Interviewer: A tyrosine sits on one of the target's strands, with the antibody's heavy-chain loops gathered around it. It belongs to a plasmid stabilization protein from the Microgenomates group.

The target sequence is: MTYQIFYVESVLEDIQRLDNVTKKRLKKKIEIYIKNPLRYASKLISPSLGTYRWRIGNYRVVFDLKDKQVIILKIKHRREIYR

The starting antibody Fv is: VH: QVQLVQSGAEVKKPGSSVKVSCKASGGTLSNYVVGWVRQAPGQGLEWVGSVLVVFDSPNYARKFQGRVTITADKSSNIAYMELTSLRFEDTAVYYCARSIRYGKGGLSVVSHHDFGVWGQGTTVTVSS VL: QSALTQPPSASGSPGQSVTISCTGTYNDIGAYNYVSWYQQHAGKVPKLMIFEVSRRLSGVPDRFSGSKSGNTASLTVSGLQAEDEADYYCSSYDSSRNELVFGGGTKLTVL

Predicted starting complex, target first:
């Protein structure tokens, strides 16, 4: 099963501000997780934030899944999960 | 209005390497995919590879795997394609191109494989 | 050999409609909606016209339309004009190889 990944523009801007070690970790895990997105995901209780979440170290990746497409909506540090 | 300006024409011998640069002005590469597409004389378009610049995450056509390296320097706003072990059949114009950004379900997303801004092309001639 | 098959040429008179086909496989055209069309005038760089099968890029006239059925995508140019004379390339994402692929190109001649 092949999933295509899309990044919302604001997510790309946020990734740009991360250090290189964090970028490499995110890249590696996303490449693994995209092969079976729901296996590694938690379903969010409040769908207004997005449908699913991956945990990658101290980061949370919020995404929607539709028609074999994964749309990355947010990448946030766990300290930033409030508001 | 973003523009992509590529390095000049190259004449190379078989077995050597070429590195083509692609500098963006009037816009950035950092939040986009940069693709490299070549066109041999009288022939069609052929995808060489692409890089998702923010992650330095290249993807190469299988035909070029092992001979091509695609990179981008975000601080200088320049992308590069290096092709090694050159053959006569590598003679072509090499284009860089930047992906489009578009609306998808109310979101602004970046395409991984649709290229809206193209460089002028760099002619690479492999000749003995 | 090109991964996607296009007719080498097509022609029409001004005002007519011409359809250019692009045939691939389930993995590159049938399964997903990633077909794009590029126009290339002689001596010029390629220009993206249509993406996601049928979406026109801003500024592209509505006489250019795209569609697909099964493993075949189509570009239709209606109300043909002299400036439409160019080479046209389809492209799509091949999910089995994880590669972007192009058709061989179609030279459109306006008679």
């Amino acid at each position: 099963m092949t999933y295509q990944i899309f990044y919302v523009e604001s997510v790309l801007e946020d990734i740009q501000r991360l250090d290189n070690v964090t970028k490499k970790r995110l890249k590696k895990k996303i490449e693994i997780y995209i092969k079976n997105p729901l296996r590694y995901a938690s379903k969010l209780i409040s769908p207004s934030l997005g449908t699913y979440r991956w945990r990658i170290g101290n980061y949370r990746v919020v995404f929607d899944l539709k028609d074999k497409q994964v749309i990355i909506l947010k990448i946030k540090h766990r300290r930033e999960i409030y508001r | 209005q973003v523009q992509l300006v590529q390095s000049g024409a190259e004449v190379k011998k078989p077995g050597s390497s070429v590195k083509v640069s692609c500098k963006a002005s009037g816009g950035t590469l950092s939040n986009y995919v940069v693709g490299w597409v070549r066109q041999a004389p009288g022939q069609g378009l052929e995808w060489v590879g692409s890089v998702l610049v923010v992650f330095d995450s290249p993807n190469y056509a299988r035909k070029f795997q092992g001979r091509v390296t695609i990179t981008a320097d975000k601080s200088s706003n320049i992308a590069y394609m290096e092709l090694t072990s050159l053959r006569f059949e590598d003679t072509a114009v090499y284009y860089c191109a930047r992906s489009i950004r578009y609306g998808k379900g109310g979101l602004s997303v970046v395409s991984h494989h649709d290229f809206g801004v193209w460089g002028q092309g760099t002619t690479v001639t492999v000749s003995s | 050999q090109s991964a996607l098959t296009q007719p080498p040429s097509a022609s029409g008179s001004p005002g007519q409609s011409v359809t250019i086909s692009c045939t691939g496989t389930y993995n590159d055209i049938g399964a997903y909606n990633y077909v794009s069309w590029y126009q290339q005038h002689a001596g010029k760089v390629p220009k993206l016209m249509i993406f996601e099968v049928s979406r026109r890029l801003s500024g592209v006239p509505d006489r250019f339309s795209g569609s697909k059925s099964g493993n075949t995508a189509s570009l239709t140019v209606s109300g043909l004009q002299a400036e439409d004379e160019a080479d046209y390339y389809c492209s799509s994402y091949d999910s089995s190889r994880n590669e972007l692929v192009f058709g061989g190109g179609t030279k459109l001649t306006v008679l």

What are we judging the mutations on?

Designer: Every structure here is computed, and every change in binding is a model's estimate rather than a measurement. That tyrosine is Tyr7. Target residues carry no prefix, while H: and L: mark the antibody's heavy and light chains, each numbered sequentially.

Interviewer: The first trial changes L: tyrosine 93 to leucine, where the ring in CDR-L3 rests against Gln4. Is binding better or worse than at the start?

Designer: Better, as predicted, so this becomes the current lead. Leucine still lies against Gln4. A smaller nonpolar group seems sufficient, though the contacts don't explain the gain.

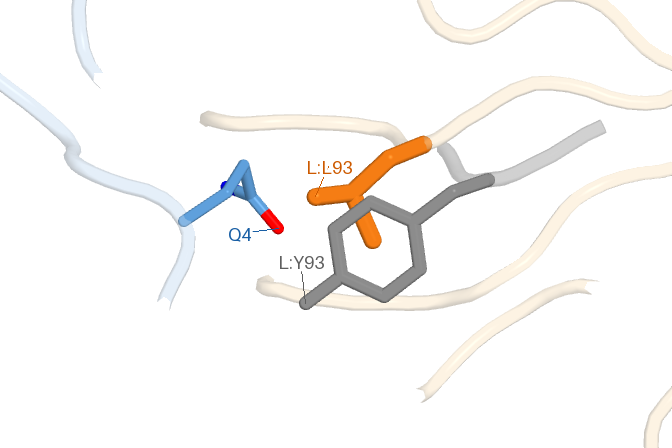
L: tyrosine 93 to leucine beside Gln4, with the old side chain gray, the new one orange and the target blue. Dashes in these pictures mark polar contacts in a single prediction; some don't hold up in repeat predictions, and the text doesn't count them.

Interviewer: What verdict would you give H: valine 109 to asparagine? This CDR-H3 valine sits against Phe6, Tyr7 and Val8.

Designer: Strongly unfavourable; predicted binding falls a long way. Asparagine only grazes Tyr7, Val8 and Ile71, and H:Lys104 loses Phe6. New contacts elsewhere don't compensate. A polar amide probably suits this greasy stretch of strand poorly.

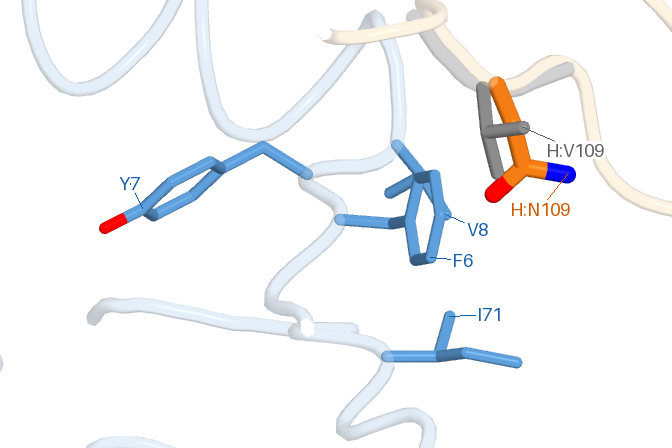
H: valine 109 to asparagine, with Phe6, Tyr7, Val8 and Ile71.

Interviewer: Take H: serine 30 to methionine with L: tyrosine 32 to serine. The heavy-chain serine hydrogen-bonds to Gln16; the tyrosine bonds to Thr2's backbone and leans on Lys68. Tightened or loosened?

Designer: Seemingly neither, in the model, so the lead stands. Methionine lies against Gln16, H:Asn31 loses its bond to that residue, and L:Ser32 holds nothing steadily. Those hydrogen bonds may be dispensable.

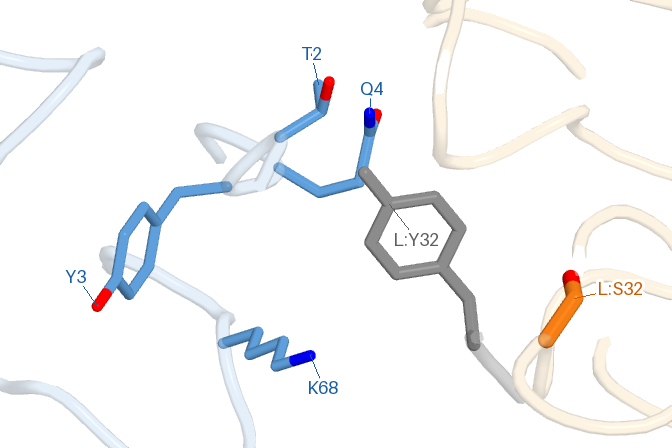
L: tyrosine 32 to serine, with Thr2, Tyr3, Gln4 and Lys68.

Interviewer: Now H: serine 57 to glutamate, with H: valine 109 to phenylalanine. That CDR-H2 serine touches Lys27 and hydrogen-bonds to Glu31, and the valine covers Phe6 through Val8. Better or worse?

Designer: Worse, by prediction. Glutamate keeps Lys27 but brings negative charge near Glu31. Phenylalanine reaches Val8 and Ile71 while leaving Phe6 and Tyr7, and H:Lys104 loses Phe6 and Gln69. Repulsion or excess bulk could be responsible.

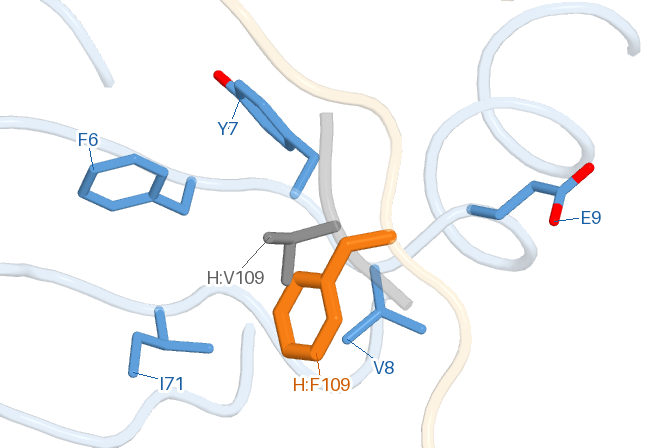
H: valine 109 to phenylalanine, with Phe6, Tyr7, Val8, Glu9 and Ile71.

Interviewer: Your verdict on H: phenylalanine 55 to methionine with H: tyrosine 102 to leucine? The phenylalanine nestles among Tyr7, Ile15, Lys23, Leu26, Lys27 and Ile30, while the tyrosine just brushes Phe6.

Designer: Neutral; computed binding is flat, and neither is kept. Methionine retains Ile15, Leu26 and Lys27, and leucine has no lasting contact. Hydrogen bonds to Glu9 and Glu31 disappear too. The pocket apparently accepts another hydrophobic side chain.

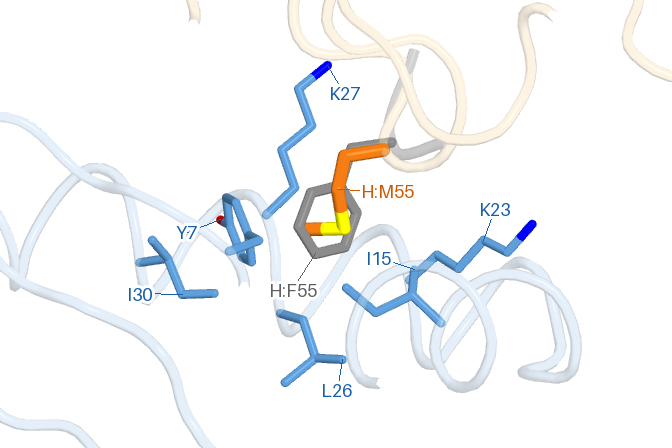
H: phenylalanine 55 to methionine, with Tyr7, Ile15, Lys23, Leu26, Lys27 and Ile30.

Interviewer: H: serine 108 to glycine comes with L: tyrosine 32 to glutamate. The serine bonds to Glu9 through both backbone and side chain, and the tyrosine meets Thr2 and Lys68. Does binding tighten or loosen?

Designer: Neither, it appears from the prediction, so the lead is unchanged. Glycine preserves the backbone bond, which may matter more than the hydroxyl's. Glutamate hardly reaches Lys68, despite their opposite charges.

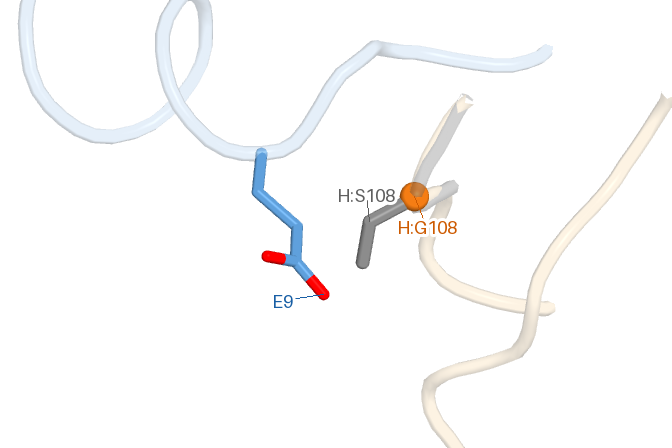
H: serine 108 to glycine, beside Glu9.

Interviewer: Consider H: lysine 104 to leucine with L: serine 95 to phenylalanine. The lysine lies on Phe6 and hydrogen-bonds to Gln69; the serine touches Thr2. Better or worse than the current lead?

Designer: Predicted to be worse. Leucine settles on Ile71 instead, while phenylalanine meets Met1 and makes a backbone bond with Thr2. Leucine has no polar tip for Gln69, a plausible cost, though either mutation could contribute.

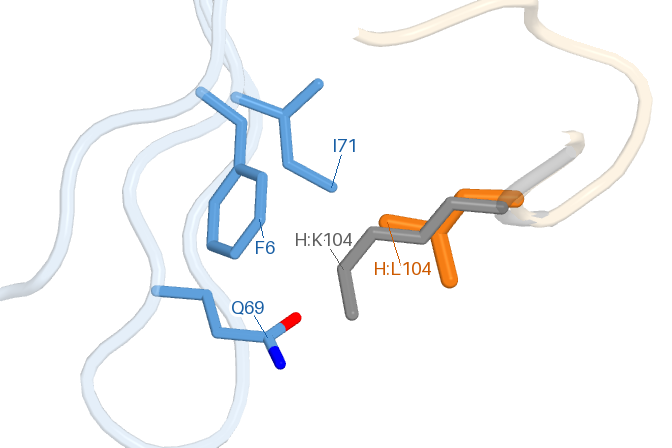
H: lysine 104 to leucine, with Phe6, Gln69 and Ile71.

Interviewer: How do you rate H: lysine 104 to tryptophan with L: alanine 31 to leucine? The lysine again starts on Phe6 and Gln69, and the alanine skims Lys68.

Designer: Very unfavourable; modelled binding drops sharply. Tryptophan also ends up on Ile71, and leucine finds no stable partner. Contacts with Tyr7, Gln16 and Lys23 vanish elsewhere, suggesting that the added bulk disturbs the wider fit.

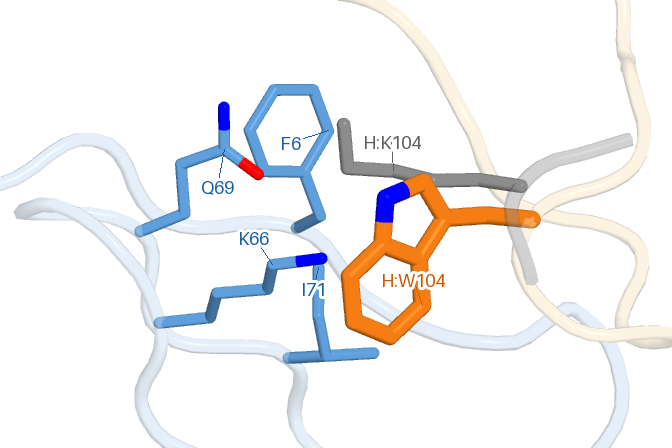
H: lysine 104 to tryptophan, with Phe6, Lys66, Gln69 and Ile71.

Interviewer: With H: phenylalanine 55 to tyrosine, in the pocket by Ile15 and Leu26, and L: tyrosine 32 to phenylalanine, by Thr2 and Lys68, is the grip tighter or looser?

Designer: Much looser, the model suggests. H:Tyr55 hydrogen-bonds to Tyr7 but loses Lys23, Leu26 and Ile30, and H:Asp56 loses its backbone bond with Lys27. L:Phe32 touches Met1 and Lys68. Since that position tolerates other mutations, I suspect the hydroxyl entering the oily pocket.

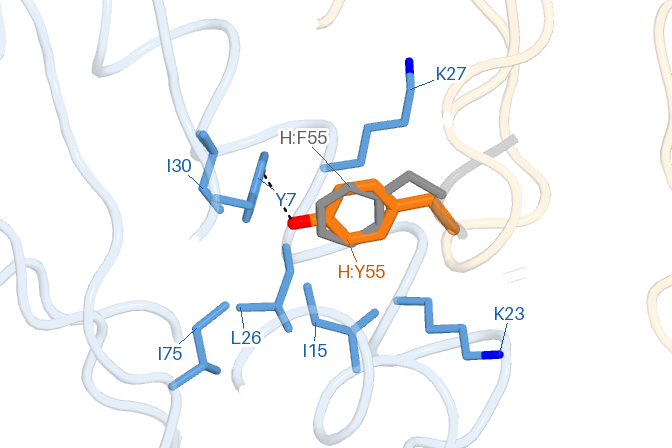
H: phenylalanine 55 to tyrosine, with Tyr7, Ile15, Leu26, Lys27 and Ile30.

Interviewer: Then H: serine 57 to arginine and L: tyrosine 34 to threonine. The serine meets Lys27 and Glu31, and the CDR-L1 tyrosine covers Gln4 and Phe6. Better or worse?

Designer: Far worse, in the prediction. Neither new residue holds the target, the antibody shifts position, and hydrogen bonds to Gln16 go. Arginine may be too large or too positive beside Lys27, and threonine may be too short to replace the ring.

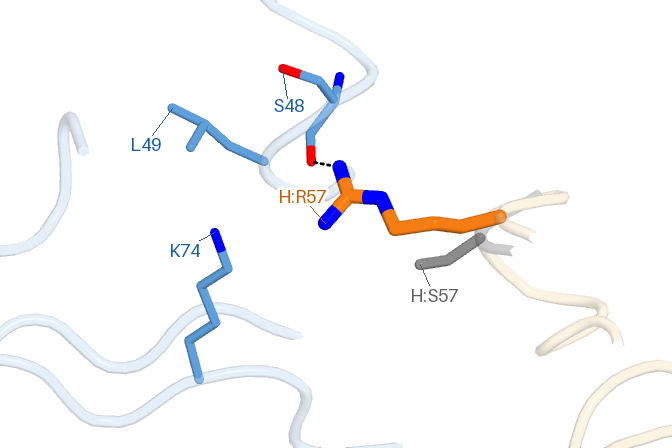
H: serine 57 to arginine, with the old binder laid onto the new pose near the target's Ser48, Leu49 and Lys74.

Interviewer: What is the verdict on H: leucine 52 to phenylalanine with H: lysine 104 to aspartate? Leucine rests on Tyr7, and lysine on Phe6 and Gln69.

Designer: Heavily unfavourable for predicted binding. The model cannot place the antibody with confidence, so there are no contacts to interpret. Aspartate shortens the side chain and reverses its charge, but I can't assign blame.

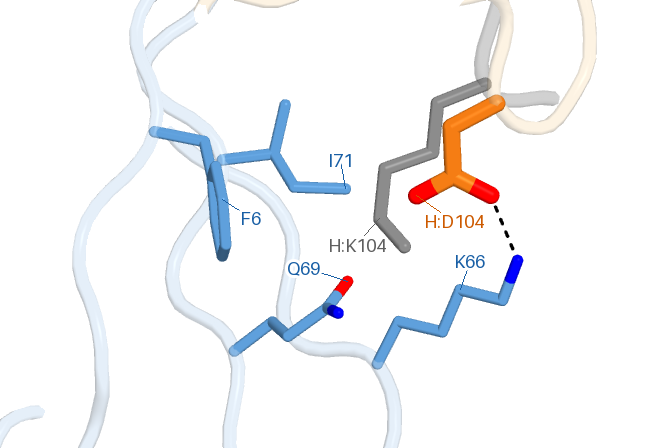
H: lysine 104 to aspartate, with Phe6, Lys66, Gln69 and Ile71.

Interviewer: H: lysine 104 to arginine, by Phe6 and Gln69, is paired with H: histidine 112 to tyrosine. The histidine touches Tyr7 and bonds to Ile5's backbone. Tightened or loosened?

Designer: Loosened, by the look of the prediction. Arginine keeps the Gln69 bond but leaves Phe6, as does H:Val109. Tyrosine lies against Ile5 and Tyr7 without the backbone bond. Reduced coverage of Phe6 may be the cost.

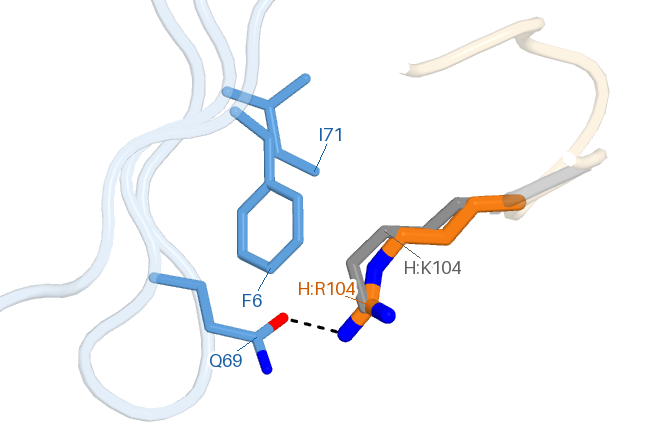
H: lysine 104 to arginine, with Phe6, Gln69 and Ile71.

Interviewer: What about L: tyrosine 32 to phenylalanine and L: tyrosine 34 to phenylalanine? The first meets Thr2 and Lys68, the second Gln4 and Phe6. Better or worse?

Designer: Better, as modelled, and both join the current lead. L:Phe32 gives up the Thr2 bond and lies against Gln4, Lys68 and Gln69. L:Phe34 keeps its partners and adds Gln69. Without hydroxyls, the rings may settle more snugly, though their contributions can't be separated.

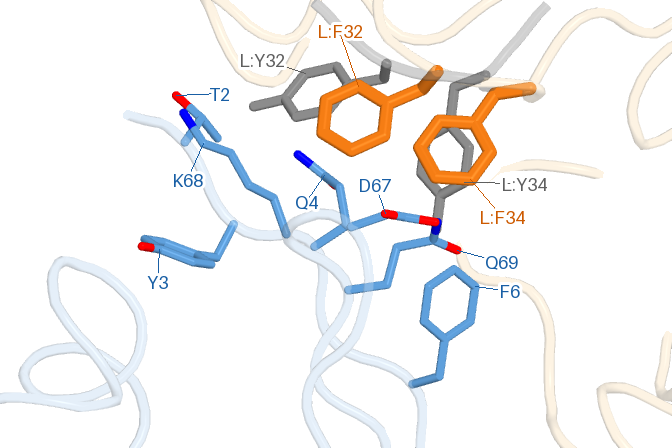
L: tyrosine 32 to phenylalanine and L: tyrosine 34 to phenylalanine, with Thr2, Gln4, Phe6, Lys68 and Gln69.

Interviewer: Your verdict on H: asparagine 31 to isoleucine with H: phenylalanine 55 to glutamine? The asparagine touches Leu12, and the phenylalanine fills the pocket by Ile15 and Leu26.

Designer: Unfavourable; expected binding goes down. Isoleucine turns up at Phe6 and Gln69, and glutamine at Leu73, well away from their former partners. Other residues lose Gln4, Phe6 and Tyr7. A polar side chain probably fails to anchor the loop in that pocket.

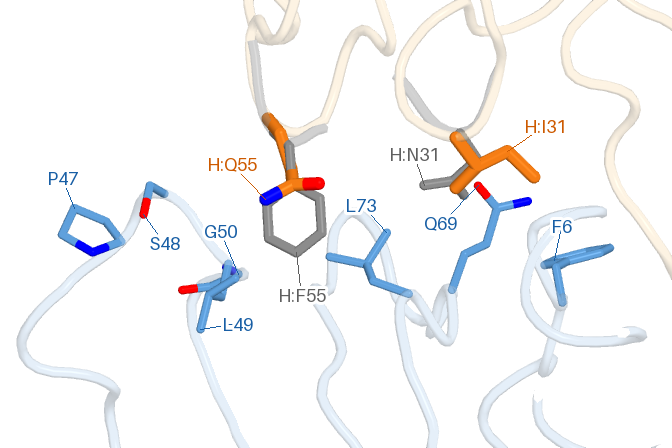
H: phenylalanine 55 to glutamine and H: asparagine 31 to isoleucine, with the old binder laid onto the new pose near Phe6, Gln69 and Leu73.

Interviewer: Now H: lysine 104 to arginine with H: histidine 112 to proline. In this lead, lysine touches Phe6 and Ile71 and bonds to Gln69, while histidine rests on Tyr7. Tighter or looser?

Designer: Tighter, by prediction, making this the current lead. Arginine holds Gln69 and Ile71, proline sits on Phe6, and H:Val110 gains Glu9. Proline may cover the ring that arginine leaves, and perhaps stiffens the loop. The light chain also differs from the earlier arginine trial, so proline can't take sole credit.

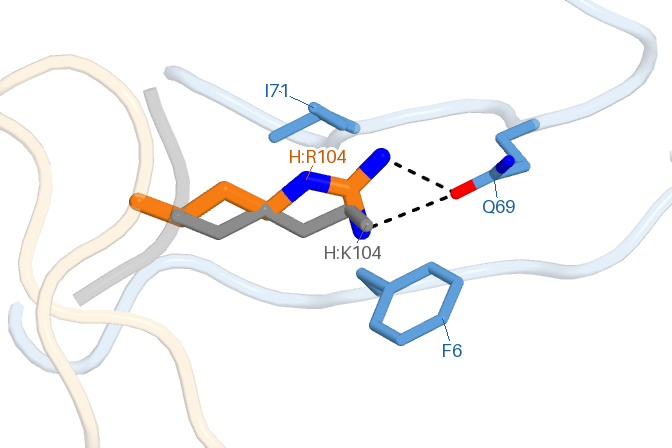
H: lysine 104 to arginine, with Phe6, Gln69 and Ile71.

Interviewer: Take H: leucine 52 to phenylalanine, on Tyr7, with L: serine 95 to valine, which here has a backbone bond with Thr2. Better or worse?

Designer: Worse, according to the model. Phenylalanine adds Leu12, and valine touches Thr2 and Gln4 without that bond. Nearby, H:Phe55 loses Ile30, H:Asp56 its bond with Lys27, and H:Ser57 its bond with Glu31. The larger ring may push CDR-H2 off the helix.

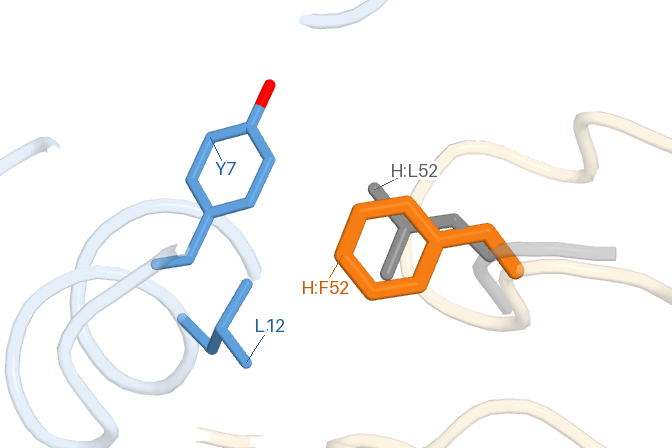
H: leucine 52 to phenylalanine, with Tyr7 and Leu12.

Interviewer: Which design comes out best overall?

Designer: The one carrying L:Phe32, L:Phe34, L:Leu93, H:Arg104 and H:Pro112. It is predicted to bind far better than the start, with a confidently modelled interface.

Its sequence is: VH: QVQLVQSGAEVKKPGSSVKVSCKASGGTLSNYVVGWVRQAPGQGLEWVGSVLVVFDSPNYARKFQGRVTITADKSSNIAYMELTSLRFEDTAVYYCARSIRYGRGGLSVVSPHDFGVWGQGTTVTVSS VL: QSALTQPPSASGSPGQSVTISCTGTYNDIGAFNFVSWYQQHAGKVPKLMIFEVSRRLSGVPDRFSGSKSGNTASLTVSGLQAEDEADYYCSSLDSSRNELVFGGGTKLTVL

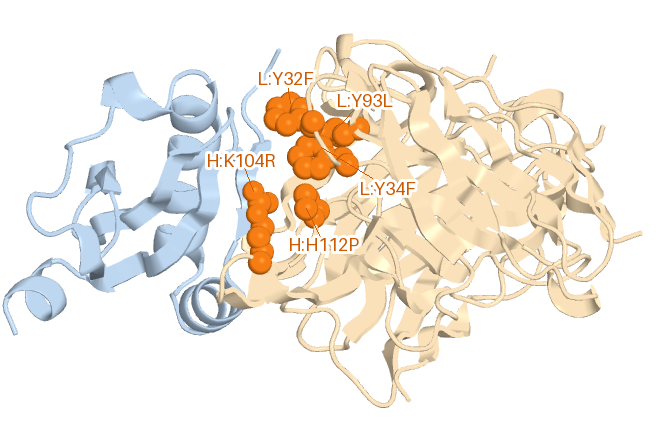
The whole final complex, with the target pale blue, the binder pale orange and the side chains that differ from the start as orange spheres.

Interviewer: So what does this target want from a binder?

Designer: The predictions favor nonpolar cover along the strand from Gln4 to Val8: a compact valine at H:109, proline at H:112, leucines at H:52 and L:93, and phenylalanines at L:32 and L:34. The pocket around Ile15 and Leu26 suits phenylalanine at H:55, with methionine apparently tolerated.

They also favor a long, positive hydrogen-bond donor at H:104 for Gln69, and a small serine at H:57 beside Lys27 and Glu31. The best design retains backbone bonds from H:108 to Glu9 and H:110 to Tyr7, plus H:Arg101's salt bridge with Glu9, which no trial tests.

Most mutations come in pairs, so the cautions are tentative. The predictions argue against polar groups at H:55 or H:109, larger rings at H:52 or H:109, long charged side chains at H:57, a short residue at L:34, and losing the positive charge at H:104.